Designing a minibinder for a STAS-like domain-containing protein

How can a small protein fit a surface where greasy side chains, charged groups and glycine-containing loops lie close together? It must cover nonpolar atoms without leaving polar ones stranded, cut off from both water and a bonding partner. This is the problem posed by a site on a STAS-like domain-containing protein from Enterobacteriaceae.

Target sequence: MIISVANDYSKTPFGRYNGDSPFSAERFREEVLIPAFTNNPNEQIIVDFSGVIVGLGSSFLEEVFGGLVRSNKVSISDINERLVIKSKLPIYEGRIRYFIEQAATARN

Starting minibinder, 81 residues: GPSVDDDIDGAAFKDEKGNIYAIVLVFGKIRVVKLNPKTKTIEFVSPEDVELFELTEEEFEKALELLNYRKEEIVKKIKSQ

Predicted structure:
């Protein structure tokens, strides 16, 4: 399963919550990312940031991927084993994996 | 205060001339700041209708560093608006 953020969602995603922008992290997580995991069991889920024309900061990336962990709709093992990040900015994958790890270790 | 109020990390890009900008979200308010990595300063701007260009990894890292460095200034200015 390949998700093109630029083509399937937005070239300029922004913000954490639905009130922040029409193409928020919350909307991407709930409407695109979670359904991709649940509707395509045993598949790798590739999130491709190619064509996104802005450098995404912690607001968007943490809410999508840290929020994915916090949702409890996809197991940590599924996320770690099936999520694949593609980006022109190599820093993206390291930051995304960090947000997943931090959310997974949080108790509250 | 809530962690959302203190989270100013946003989206960054450059224009045709190489000027670096960030779109920041603080207190539910969206603002655009022009970043000057050489002087380590920021300036609030109204965005023009210009073509957006992707930052290199080095430019992006410097933009994030500057936003963090000026975090208190950005928060204070948005709060006063």
């Amino acid at each position: 399963m390949i998700i093109s953020v630029a083509n399937d969602y937005s070239k300029t995603p922004f913000g954490r919550y639905n009130g922040d922008s029409p193409f928020s992290a919350e909307r991407f997580r709930e409407e695109v990312l979670i359904p991709a995991f649940t509707n395509n069991p045993n598949e790798q889920i590739i999130v491709d940031f190619s064509g996104v024309i802005v450098g995404l900061g912690s607001s968007f990336l943490e809410e999508v991927f840290g929020g994915l962990v916090r949702s409890n709709k996809v197991s940590i093992s599924d996320i770690n084993e099936r999520l694949v990040i593609k980006s022109k900015l190599p820093i993206y994958e390291g930051r995304i994996r960090y947000f997943i790890e931090q959310a997974a270790t949080a108790r509250n | 205060g809530p962690s959302v109020d203190d989270d100013i990390d946003g989206a960054a890009f450059k224009d045709e001339k190489g000027n670096i900008y960030a779109i920041v979200l603080v207190f539910g308010k969206i603002r655009v700041v022009k970043l000057n990595p050489k002087t380590k300063t920021i300036e609030f701007v109204s965005p023009e209708d210009v073509e957006l260009f992707e930052l290199t990894e080095e430019e992006f890292e410097k933009a994030l560093e500057l936003l963090n460095y000026r975090k208190e200034e950005i928060v204070k200015k948005i709060k006063s608006q």

All structures and binding effects here are computed predictions, not experimental findings. Each design makes one or more replacements in the running best, which at first is the starting binder.

1. Is E57G a good idea or a bad idea for binding? Result: A bad idea; predicted binding drops. Binder Glu57, in helix 2, rests against target Pro90 and hydrogen-bonds to the backbone of target Ile91. With glycine there, the binder cannot be placed reliably. Glycine offers no side chain and tends to loosen helices, either of which may contribute. Glu57 stays.

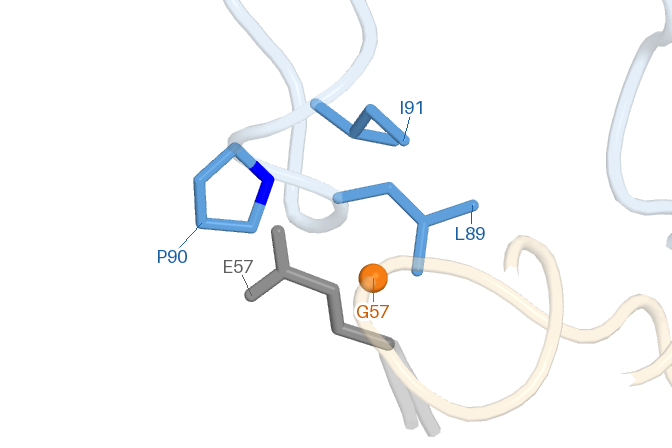
E57G overlaid on the earlier pose, with the old side chain gray, the new residue orange, and target Leu89, Pro90 and Ile91 blue. These views use one predicted model apiece and draw its polar contacts as dashes; the discussion ignores those that don't recur across predictions.

2. With E57F, does the binder become less sticky toward the target? Result: Yes, it is predicted to be less sticky. Phenylalanine supplies bulk at the same helix position, yet no dependable binding arrangement emerges. Since both glycine and a large ring fare worse, this spot beside target Pro90 and Ile91 may prefer a flexible, polar side chain. The replacement is dropped.

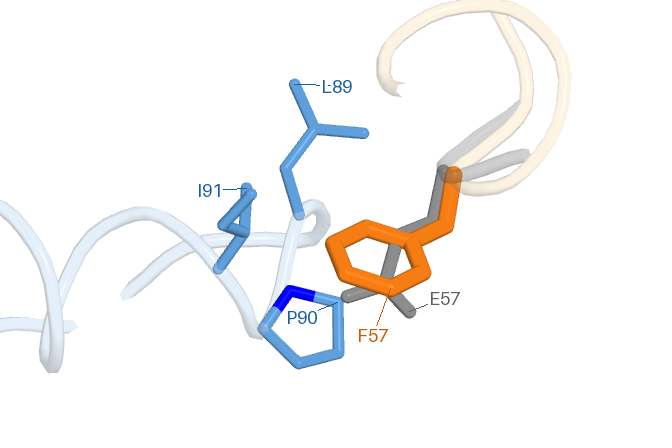
E57F overlaid on the earlier pose, beside target Leu89, Pro90 and Ile91.

3. Would V4M leave the binder holding the target any differently from the running best? Result: No, essentially no differently in the prediction. Binder Val4, in helix 1, only grazes target Tyr17, and methionine finds no lasting partner. There seems to be little contact to lose, and the starting design stands.

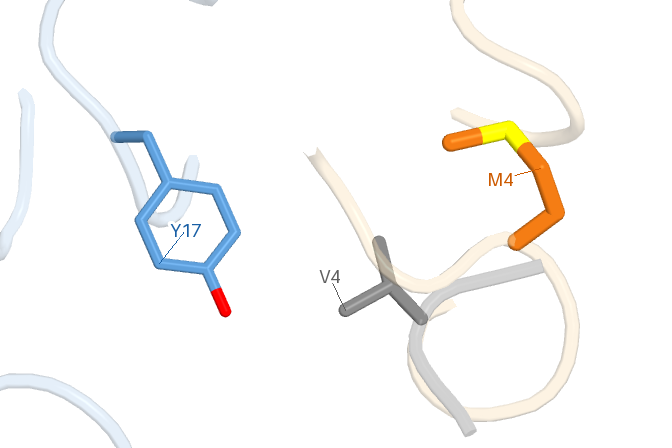
V4M near target Tyr17.

4. D7Y: good idea or bad idea for binding? Result: Neither, really; computed binding holds steady. Binder Asp7, in helix 1, forms a salt bridge with target Arg16, whereas tyrosine keeps no consistent contact. Binder Asp9 gains a hydrogen bond to target Ser59, which may compensate, or the bridge may simply be worth little. The replacement is not kept.

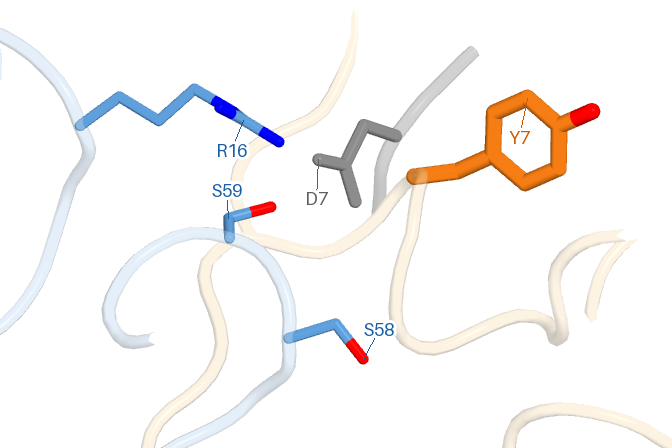
D7Y with target Arg16, Ser58 and Ser59.

5. Does A11G make the binder less sticky? Result: Yes, less sticky, as modelled. The methyl group of binder Ala11, in strand 1, nestles against target Phe14 and Val54. Without it, the binder's placement becomes uncertain. Glycine probably both removes a snug nonpolar contact and makes the strand floppier, so Ala11 is retained.

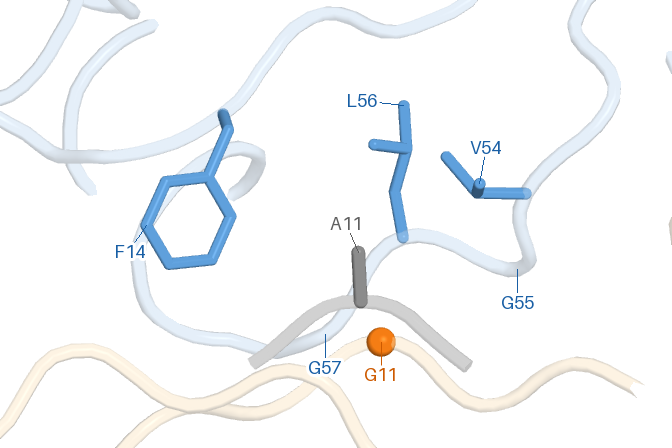
A11G overlaid on the earlier pose, with target Phe14, Val54, Gly55, Leu56 and Gly57.

6. Would I23K change how the binder holds the target? Result: Yes, it is predicted to bind far more strongly. Binder Ile23, in strand 2, lies against target Phe14, and so does the lysine. Its hydrocarbon stem can cover an aromatic ring while its charged tip stays hydrated or attracts the ring's face, a plausible but unproven explanation. Elsewhere, binder Leu64 now meets target Arg95, and binder Glu57 loses its hydrogen bond to target Ile91, suggesting that this bond is dispensable. The design becomes the running best.

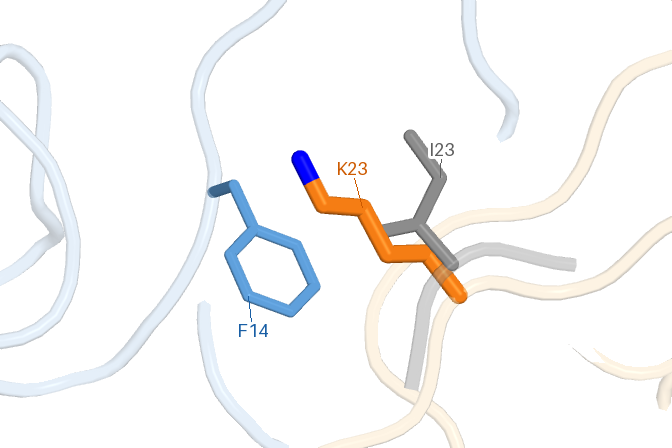
I23K beside target Phe14.

7. Is D7V + G10Y a good or a bad idea? Result: A bad one; predicted binding drops sharply. Beforehand, binder Asp7 pairs with target Arg16, and binder Gly10, in a loop, shares a backbone hydrogen bond with target Gly57. Afterward, no trustworthy arrangement is found. Tyrosine might disturb the close approach of the backbones, but this design cannot separate the two replacements. Neither is kept.

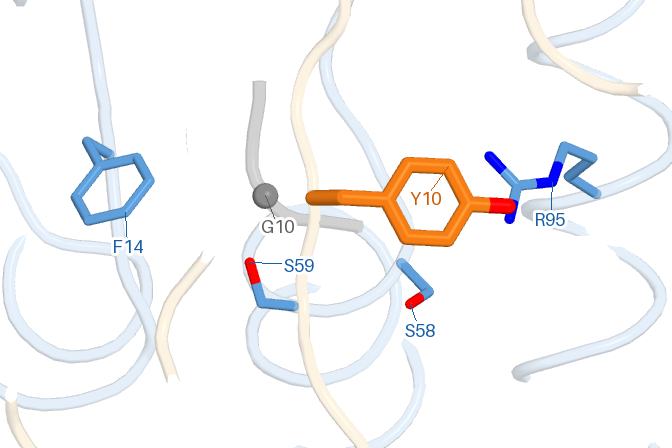
G10Y overlaid on the earlier pose, with target Phe14, Ser58, Ser59 and Arg95.

8. With A12L + F53K, does the binder become less sticky? Result: Yes, it is expected to be far less sticky. Binder Ala12, in strand 1, bonds backbone to backbone with target Gly55, while binder loop residue Phe53 just brushes target Ile53. The new complex is too uncertain for its contacts to explain the loss, and either replacement could be responsible. Both are discarded.

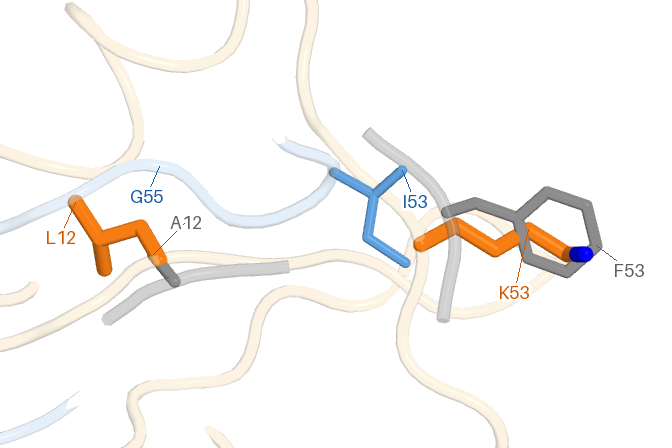
A12L + F53K overlaid on the earlier pose, with target Ile53 and Gly55.

9. Would I30M + F60L bind any differently from the running best? Result: No, predicted binding is essentially the same. In binder strand 3, methionine preserves the contact that Ile30 makes with target Phe14. In helix 2, binder Phe60 touches target Gly55, Leu56, Leu89, Ile91 and Tyr92, but the smaller leucine reaches only Gly55 and Tyr92. Binder Leu64 also leaves target Arg95. Binder Glu57 gains contact with target Leu89 and a hydrogen bond to the backbone of target Ile91, perhaps offsetting those losses. The pair is not carried forward.

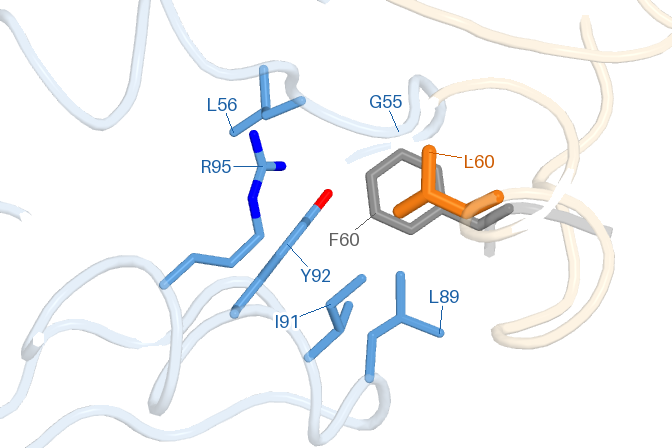
F60L among target Gly55, Leu56, Leu89, Ile91, Tyr92 and Arg95.

10. L55N: good idea or bad idea? Result: Bad idea; modelled binding falls steeply. Binder Leu55, in a loop, makes only glancing contact with target Leu89, yet asparagine leaves the binder without a well-defined position. So slight a contact does not explain the loss. Leucine may instead support the binder's own fold, and it stays.

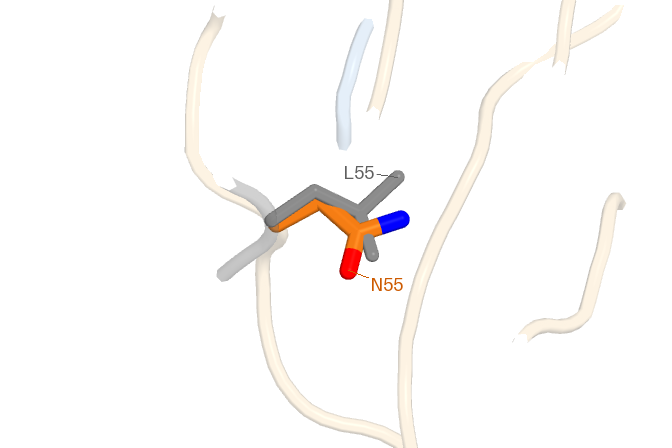
L55N overlaid on the earlier pose, with no target residue near enough to draw.

11. Is the binder less sticky with I30G? Result: Yes, less sticky by prediction. Binder Ile30 leans on target Phe14, whereas glycine makes no sustained contact, and binder Leu64 loses touch with target Arg95. Since methionine keeps the ring contact in design 9, this strand position seems to need a nonpolar side chain with some reach. The running best is unchanged.

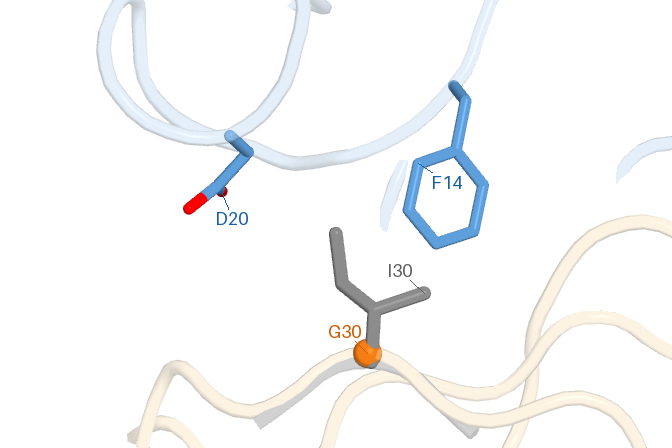
I30G with target Phe14 and Asp20.

12. Would A12I + L25K alter the binder's hold on the target? Result: Yes, it is computed to bind more strongly. Binder Leu25, in strand 2, touches target Phe14 and Asp20. Lysine gives up the ring contact but stays against Asp20 and forms a salt bridge with it, while isoleucine at binder position 12 preserves the backbone bond to target Gly55. Binder Asp9 gains a backbone bond to target Gly57, and binder Glu54 a salt bridge to target Lys88; binder Phe13 and Leu64 let go of target Val54 and Arg95, respectively. Charge pairing is an attractive explanation, but neither replacement is tested alone. Both enter the running best.

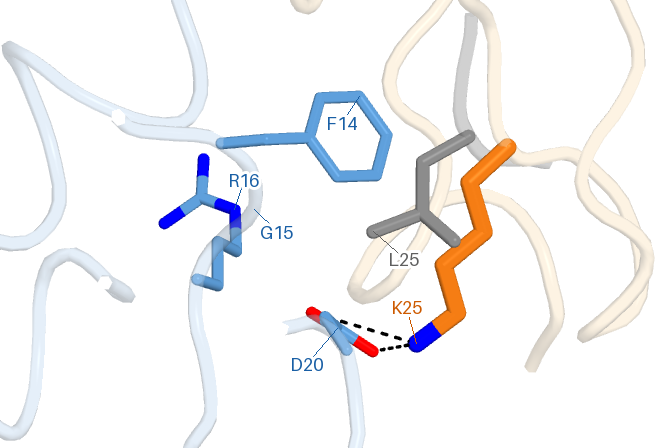
L25K with target Phe14, Gly15, Arg16 and Asp20.

13. Is D7V on its own a good idea for binding? Result: No; predicted binding drops. In the running best, binder Asp7 now touches and hydrogen-bonds to target Ser59. Valine holds no stable contact, and binder Asp9 loses its backbone bond to target Gly57, although binder Ile12 and Leu64 settle against target Gly55 and Arg95, respectively. Tyrosine is tolerated here in design 4, so the cost may reflect the changed surroundings or valine's poor fit in helices. Asp7 remains.

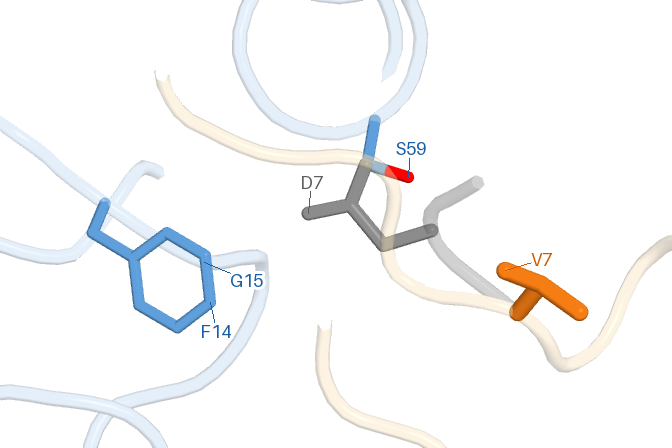
D7V with target Phe14, Gly15 and Ser59.

14. Does D7V + G10Y, made in the present running best, leave the binder less sticky? Result: Yes, far less sticky in the model. Binder Val7 again lacks the contact with target Ser59. Binder Tyr10 keeps the backbone bond to target Gly57 and presses against that residue, but binder Asp9 loses its hold on target Gly57 and the Ser58 backbone and approaches the like-charged target Asp20. Binder Asp5 gains contact and a hydrogen bond with target Ser58. Comparison with design 13 assigns the extra damage to G10Y, probably because the ring displaces the loop. Neither replacement is kept.

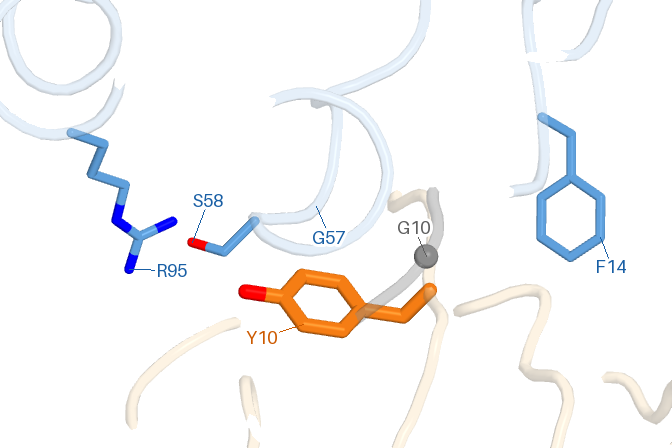
G10Y with target Phe14, Gly57, Ser58 and Arg95.

15. Would V24I bind any differently from the running best? Result: Yes, more strongly, according to the prediction. Binder position 24, in strand 2, only skims target Phe14 with either side chain. Binder Asp7 gains contact with target Arg16, while binder Asp9 loses its backbone bond to target Gly57. These shifts do not clearly explain the gain; the extra carbon may improve the binder's internal packing. This design becomes the running best.

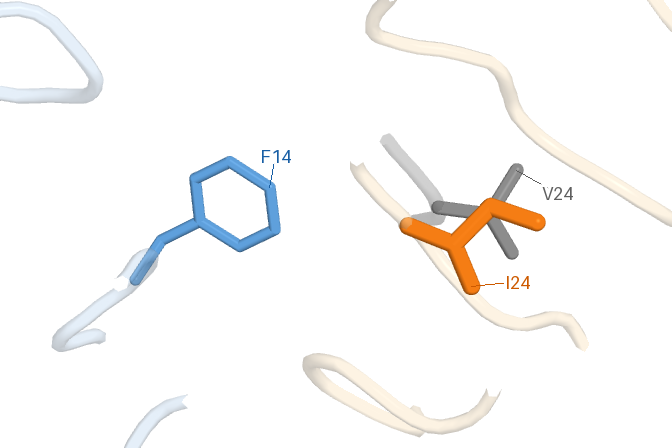
V24I near target Phe14.

16. F60Y: good idea or bad idea for binding? Result: Bad idea; expected binding drops. Tyrosine retains the contacts of binder Phe60 and adds hydrogen bonds to target Arg95 and the backbone of target Leu56. Binder Ile12 gains packing against target Gly55, while binder Asp7 loses it against target Arg16. The new bonds may not repay the cost of stripping water from a hydroxyl in this largely nonpolar pocket. Phe60 stays.

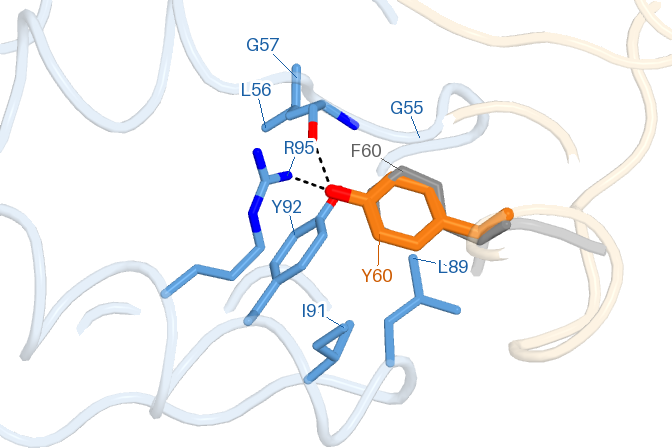
F60Y among target Gly55, Leu56, Gly57, Leu89, Ile91, Tyr92 and Arg95.

The overall best is design 15, which carries A12I + I23K + V24I + L25K. It is predicted to bind far better than the start, and its interface is modelled with confidence.

Final sequence: GPSVDDDIDGAIFKDEKGNIYAKIKVFGKIRVVKLNPKTKTIEFVSPEDVELFELTEEEFEKALELLNYRKEEIVKKIKSQ

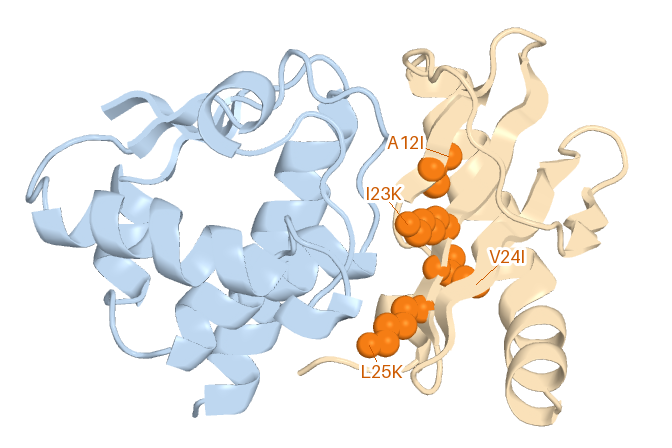
The whole final complex, with the target pale blue, the binder pale orange, and the side chains that differ from the start as orange spheres.

What does this target want from a binder? The predictions favor a close backbone fit along target Gly55 to Ser59, supplied by binder Asp6, Asp9, Gly10 and Ile12. Binder position 10 does better as glycine than as tyrosine, while position 11 benefits from alanine's methyl group against target Val54. In the final model, binder Asp7 and Asp9 also form salt bridges with target Arg16 and Arg95, respectively.

Around target Phe14, the predictions favor lysine at binder position 23, the largest isolated gain, and a nonpolar side chain at 30, with isoleucine at 24 probably helping indirectly. Binder Lys25 complements target Asp20, although its benefit is seen only together with Ile12. In helix 2, they favor a nonpolar residue such as Phe60 against target Leu56, Leu89, Ile91 and Tyr92, with binder Glu57 beside target Pro90.

They argue against glycine at binder positions 11, 30 or 57, phenylalanine at 57, valine at 7, tyrosine at 10 or 60, asparagine at 55, and the pair A12L + F53K. Added hydrogen bonds do not guarantee stronger predicted binding, and a residue that hardly meets the target can still matter.